The target, the EIIA component of a glucitol/sorbitol-specific phosphotransferase system from Actinomycetes: MATVLWESEVTGVGADAGDLLEGGVLILFGEPVPDALAEVSVVHRLGGDDAVGASPEIAPGDEVHLAADVFTIDEVGEIANRNLADLGHIVVYVNSPDQALLPGAVKATGSDLAAPSVGDTISFVRP

The starting design, a 63-residue minibinder: DDEDEIERRRLLILLAANQVLRPVLEFFRRNRGRAFSASSGKAVANILEELLDIIQEIIDELQ

The predicted pose of the binder on its target:
């Protein structure tokens, strides 16, 4: 039975985020976010009082769901869960075996990243 | 109070900005020969300016 660990809604895609996504780098940042950081990020808003994932515990084997696309998490950085809880911020590297694991990041495997649309759901799921 | 919440948010943003800046810098370094090289310099500079602005706001509040 799958468990949703964290869930949010896309509210913006930064002008530079598309290039990063094409290269396998997804930067999430929750509102409110300074403009400069928003420009490189997929920006989202948690669901207020009904928010899922106030204290996420993402681990290897969990999944990133970006709209309908699913990516399996291979590695989780030391502060990734804390940044996601505190700011809605996490970096997801997709299909990048040579990438060093940054403390605020996860490394995942799946199809190629594509830019989401405003209104799409982003979630972390334990299968 | 409100000032404690603002200071905490700013500190959290400074910590997270390092985690945003490093992947951006690393990504554009790896892709230096591509059409978006000019964009990489602007994005990095803008993030650095944002960090400096936050630092200055914290300094102003300590005085």
């Amino acid at each position: 039975m799958a468990t949703v660990l964290w869930e949010s809604e896309v509210t913006g895609v930064g002008a530079d985020a598309g290039d990063l996504l094409e290269g396998g780098v997804l930067i999430l940042f929750g509102e409110p976010v300074p403009d400069a950081l928003a420009e490189v990020s997929v920006v989202h808003r948690l669901g207020g009082d009904d928010a899922v994932g106030a204290s996420p515990e993402i681990a290897p084997g969990d999944e990133v769901h970006l709209a309908a696309d699913v990516f399996t998490i291979d590695e989780v950085g030391e502060i990734a869960n804390r940044n996601l809880a505190d700011l809605g911020h996490i970096v997801v590297y997709v299909n990048s075996p040579d990438q060093a694991l940054l403390p605020g990041a996860v490394k995942a495997t799946g199809s190629d990243l594509a830019a989401p649309s405003v209104g799409d759901t982003i979630s972390f799921v334990r299968p | 109070d409100d000032e404690d919440e603002i200071e905490r948010r700013r500190l959290l943003i400074l910590l997270a900005a390092n985690q945003v800046l490093r992947p951006v810098l690393e990504f554009f370094r790896r892709n230096r020969g591509r059409a978006f090289s000019a964009s990489s310099g602007k994005a990095v500079a803008n993030i650095l300016e944002e960090l400096l602005d936050i630092i200055q706001e914290i300094i102003d509040e300590l005085q």

The site on the target ran across strand residues Ile27, Phe29, Val91 and Tyr93 and nearby His89. Around them lay Pro32, Pro34 and Leu87, a helix bearing Ala36, Leu37 and Val40, an acidic stretch with Asp16 and Asp19, and a loop with Gln99 and Leu102. The binder met this surface with two helices and the loop between them.

Nothing was tested at the bench: all structures and binding outcomes here were computed. Each variant was compared with the reference, the best design up to that point.

The first variant, A16D, changed an alanine in the binder's first helix that only grazed the target's Leu87 and His89. The mutant was predicted to bind far less avidly than the starting design. No reliable pose emerged, so its contacts are unknown. Aspartate is both larger and charged, and it probably could not settle into this partly greasy spot.

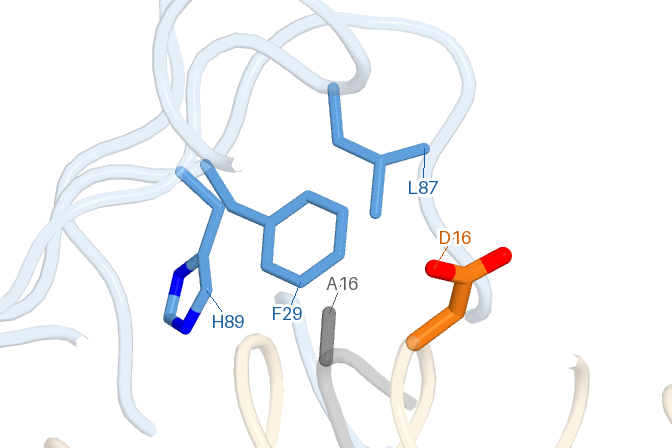
A16D laid onto the reference pose near the target's Phe29, Leu87 and His89, with the old side chain gray, the new one orange and target residues blue. Here and below, any dashes link polar atoms that lie close in one sampled model; the discussion ignores those that don't recur across predictions.

In the second helix, I47L replaced an isoleucine resting on the target's Ala36, Leu37 and Val40. The computed call was weakened binding. Leucine touched the same residues, while elsewhere the binder's Pro23 gained the target's Tyr93 and its Gln19 lost the target's Ile79. The contacts offer no clear explanation, though isoleucine's branching close to the backbone may fit this surface better.

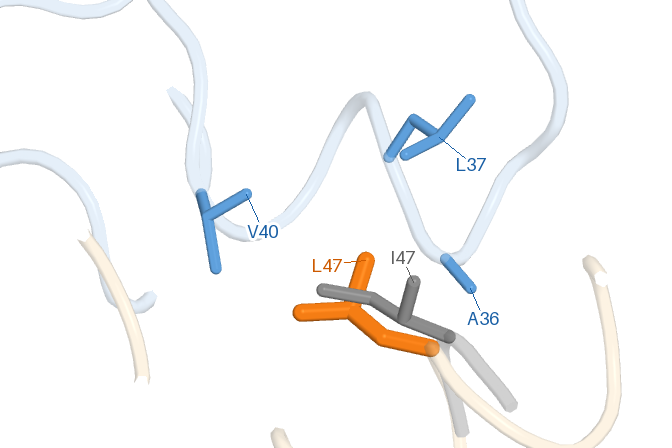
I47L beside the target's Ala36, Leu37 and Val40.

P23E changed a first-helix proline that lay against the target's Ile27, Val91 and Leu102. Predicted binding deteriorated. The glutamate kept Val91 and Leu102 and formed a hydrogen bond to Tyr93, but lost Ile27, and the binder's Val20 came away from the target's His89. Bringing a charge into such a hydrophobic patch likely cost more than the new bond returned.

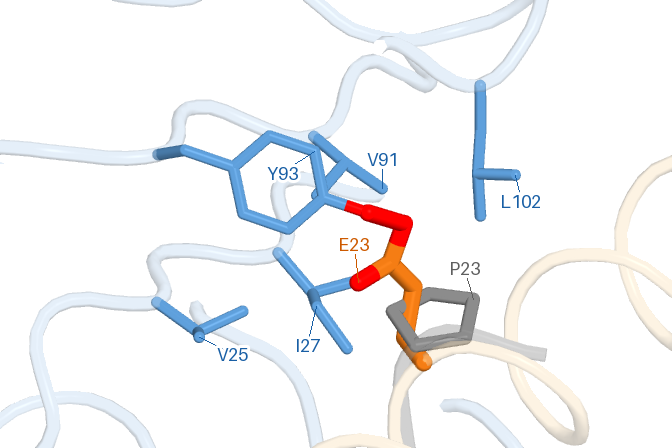
P23E with the target's Ile27, Val91, Tyr93 and Leu102.

Ala43, in the binder's second helix, made only glancing contact with the target's Asp16 and Val40. The A43I change increased predicted affinity, and this variant became the reference. Isoleucine packed against Asp16, and the binder's Ser37 gained a hydrogen bond to that same aspartate. The larger side chain probably filled spare room and steadied the neighboring loop.

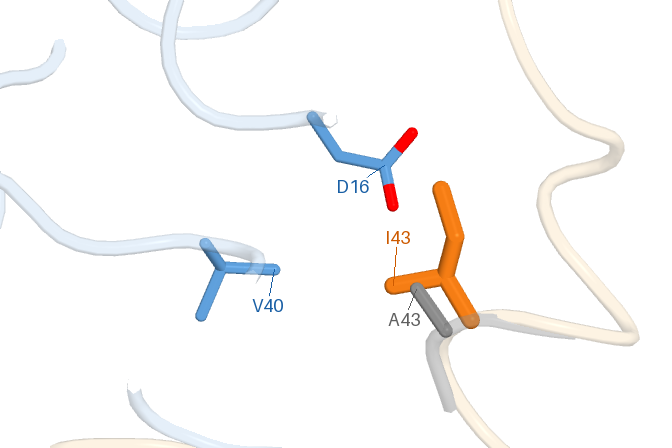
A43I next to the target's Asp16 and Val40.

Farther along that helix, E50K reversed the charge of a glutamate lying on the target's Pro34 and Ala36. The prediction, in brief, was much worse. The variant had no dependable pose, which leaves the cause uncertain. Simple attraction might have favored a lysine near the target's Asp35, so nearby charge alone was a poor guide.

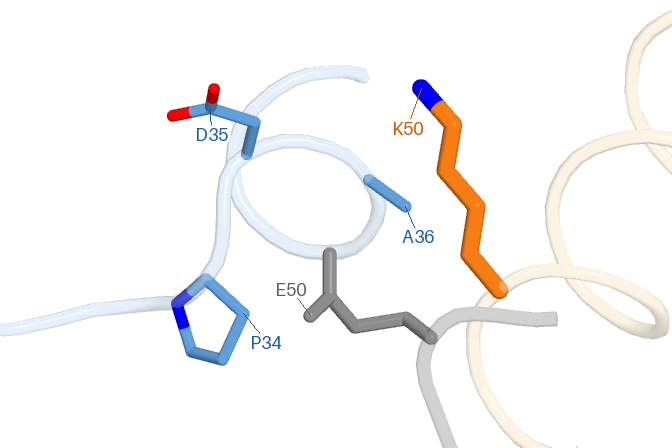
E50K laid onto the reference pose near the target's Pro34, Asp35 and Ala36.

E50G removed the same side chain from its place on the target's Pro34 and Ala36. Its computed effect on binding was unfavorable. Glycine hardly reached Ala36, and the binder's Ile47 lost that residue too. The binder's Ile54 now touched the target's Pro34 and its Arg8 formed a salt bridge with the target's Asp86, but these gains apparently could not offset the lost packing and glycine's tendency to loosen a helix.

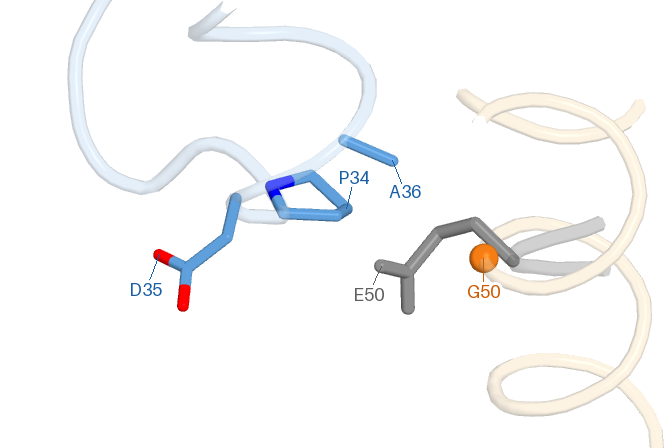
E50G with the target's Pro34, Asp35 and Ala36.

Back in the first helix, I13F put an aromatic ring in place of an isoleucine that touched the target's Phe29 and Pro34. The mutant was expected to bind less avidly than the reference. Phenylalanine found no stable contact, and the binder's Leu12 took over both partners. The binder's Arg9 also lost its hydrogen bonds to the backbone of the target's Gly30 and Pro32. The ring was probably too bulky and shifted this end of the helix.

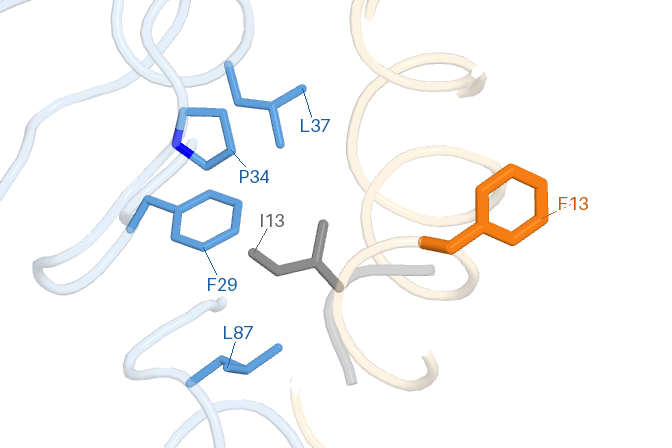
I13F among the target's Phe29, Pro34, Leu37 and Leu87.

V20I lengthened a first-helix valine seated among the target's Phe29, Leu37 and His89. Here the computed call was improved binding, and the change joined A43I in the reference. Isoleucine kept the same partners, while the binder's Ile13 gained the target's Leu87 and its Phe27 lost the target's Gly23. One extra carbon likely filled the pocket more snugly while preserving valine's branched shape.

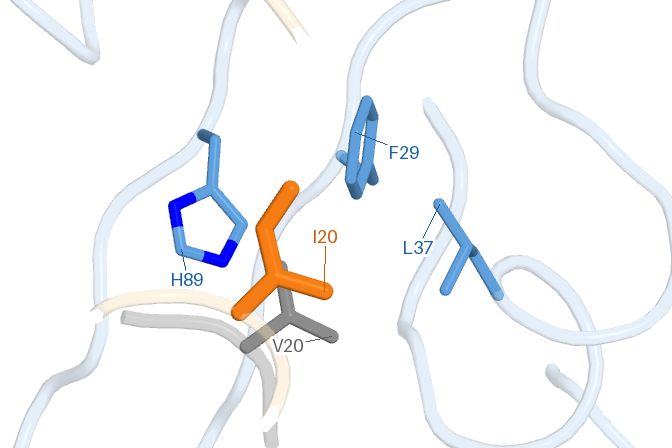
V20I with the target's Phe29, Leu37 and His89.

R9E changed an arginine near the start of the first helix. It had hydrogen-bonded to the backbone of the target's Gly30, Pro32 and Leu87, and packed against the latter two. Predicted binding deteriorated sharply, and no trustworthy pose was found. Arginine can donate hydrogen bonds to backbone carbonyls from the end of a long arm. Glutamate cannot, and it may also have been repelled by the target's Glu31 and Asp86.

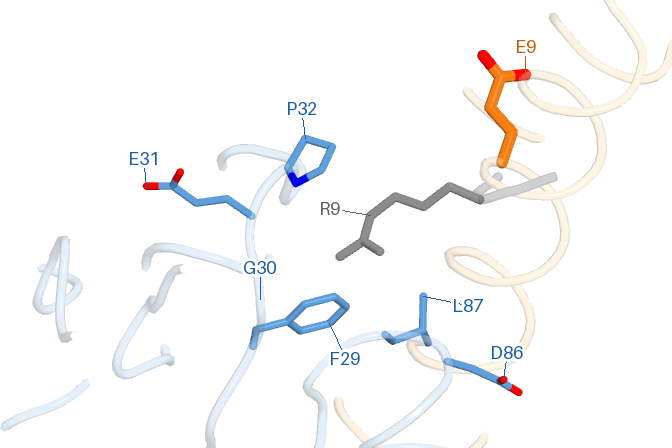
R9E laid onto the reference pose near the target's Gly30, Glu31, Pro32, Asp86 and Leu87.

V24I enlarged another first-helix valine, this one touching the target's Val40. The change left predicted affinity about where it was, and was not kept. Isoleucine additionally reached the target's Ile27, but the binder's Ser37 lost hydrogen bonds to the target's Asp16 and Asp19. The gain and the losses may simply have canceled.

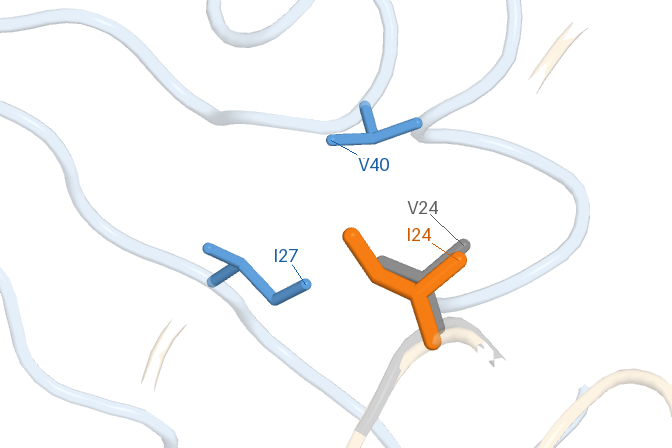
V24I beside the target's Ile27 and Val40.

R9Y offered tyrosine in place of the arginine bonded to the target's backbone at Gly30, Pro32 and Leu87. The predicted verdict was far worse. Tyrosine still packed on Pro32 and Leu87 and kept the bond to Pro32, but made none to Gly30 or Leu87. Since the packing survived, the loss probably came from giving up arginine's charge and flexible, hydrogen-bonding tip.

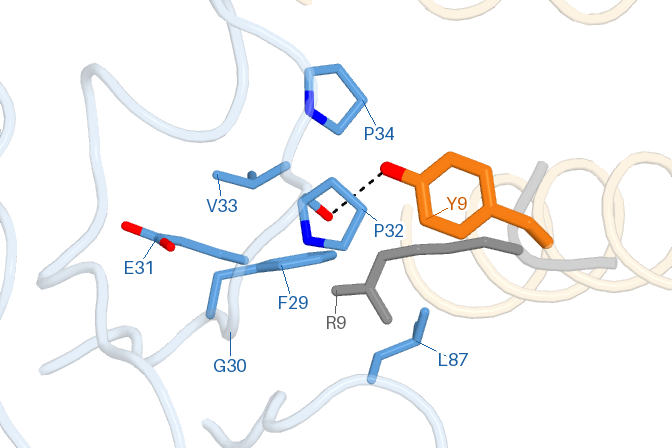
R9Y with the target's Gly30, Pro32 and Leu87.

R9F placed a wholly nonpolar ring at that position, where arginine held the same stretch of target backbone. The computed effect was strongly unfavorable, with no credible pose. Phenylalanine has neither a charge nor a side-chain hydrogen-bond donor. Together with the glutamate and tyrosine results, this suggested that neither polarity nor bulk alone could stand in for arginine.

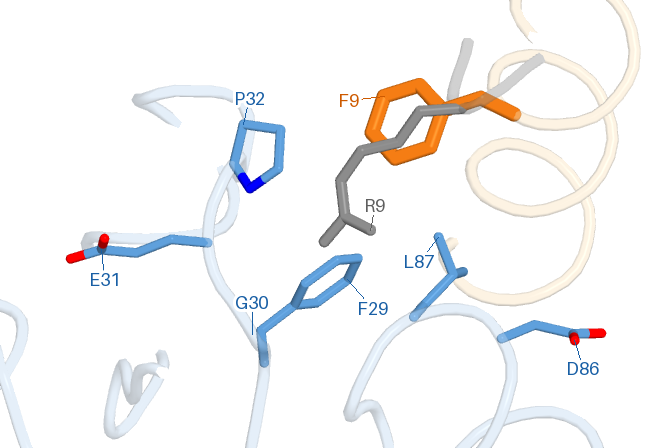
R9F laid onto the reference pose near the target's Gly30, Pro32 and Leu87.

P23V changed the first-helix proline, which by now rested on the target's Val91 and Leu102. The mutant was predicted to bind more avidly and became the reference, carrying A43I/V20I/P23V. Valine packed on Val91 and Tyr93, and the binder's Ala16 settled against the target's Phe29 and His89. The binder's Arg9 lost its bonds to the target's Gly30 and Leu87, so those were evidently not indispensable. Glutamate had also removed the proline and reached Tyr93, so valine's advantage probably lay in being compact and nonpolar.

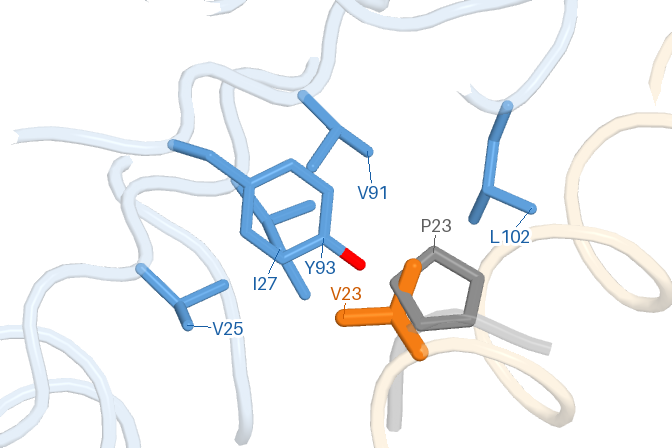
P23V with the target's Ile27, Val91, Tyr93 and Leu102.

I20Y enlarged the binder's isoleucine nestled among the target's Ile27, Phe29, Leu37 and His89. The computed call was weakened binding. Tyrosine kept all those partners, added Val40 and hydrogen-bonded to the target's Ser41. However, the binder's Ala16 lost the target's Phe29 and His89, and its Ile13 lost the target's Leu87. A pocket that accepted one extra carbon was probably overfilled by a ring, which propped the helix away from the surface.

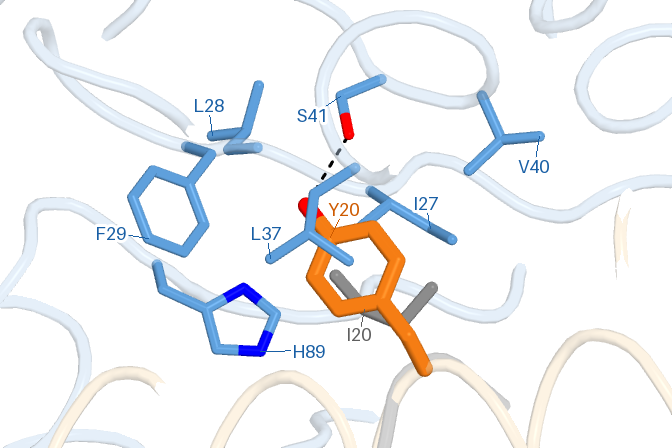
I20Y among the target's Ile27, Phe29, Leu37, Val40, Ser41 and His89.

In the binder's loop, S37H replaced a serine that hydrogen-bonded to the target's Asp19 through both its backbone and its side chain. Predicted binding remained comparable, and the serine stayed. Histidine kept only the backbone bond, which suggests that the side-chain bond added little.

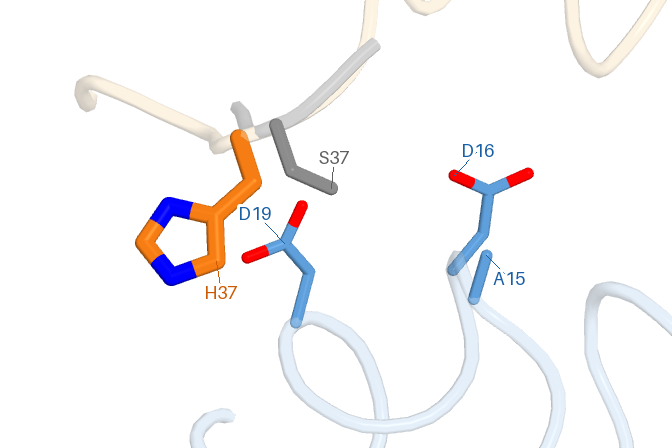
S37H near the target's Asp16 and Asp19.

E50Q removed the charge from the second-helix glutamate, then touching the target's Pro34, while preserving its shape. The change had no appreciable effect on predicted affinity and was not adopted. Glutamine packed on Pro34 and Ala36, although the binder's Ile47 lost the target's Leu37 and its Arg34 lost a salt bridge to the target's Glu22. Set beside glycine and lysine, this implied that the position needed a side chain of about this shape, but no negative charge.

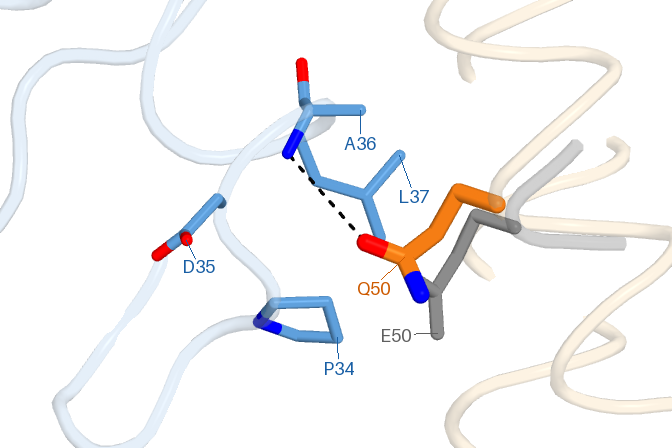
E50Q with the target's Pro34, Ala36 and Leu37.

The best design overall was V20I/P23V/A43I, which was predicted to bind far better than the starting design and had a confidently modelled interface.

Its sequence: DDEDEIERRRLLILLAANQILRVVLEFFRRNRGRAFSASSGKIVANILEELLDIIQEIIDELQ

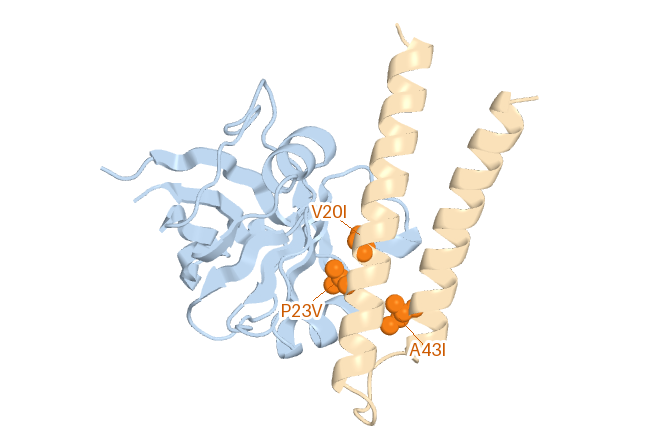
The whole final complex, with the target pale blue, the binder pale orange and the side chains that differ from the start shown as orange spheres.

On this target, the predictions favored a first helix lined with modest, branched hydrophobic side chains. That meant binder Ile13 against the target's Phe29, Pro34 and Leu87, Ile20 against its Ile27, Phe29, Leu37 and His89, and Val23 against its Val91 and Tyr93. Between them, the binder's small Ala16 lay close to the target's Phe29 and His89. On the second helix, isoleucine was preferred at position 43, by the target's Asp16, and at position 47, by its Leu37.

Among the binder's polar residues, Arg9, bonded to the backbone of the target's Pro32, tolerated none of the replacements tried. Position 50 did equally well with glutamate or glutamine over the target's Pro34, and positions 24 and 37 allowed some latitude. The binder's Gln19, Glu26 and Arg30 also hydrogen-bonded to the target, but were never varied.

The predictions disfavored acidic side chains at binder positions 9, 16 and 23, aromatic rings at 9, 13 and 20, leucine at 47, and lysine or glycine at 50. They rewarded filling spare room with compact nonpolar side chains, as long as the neighboring residues stayed seated on the target.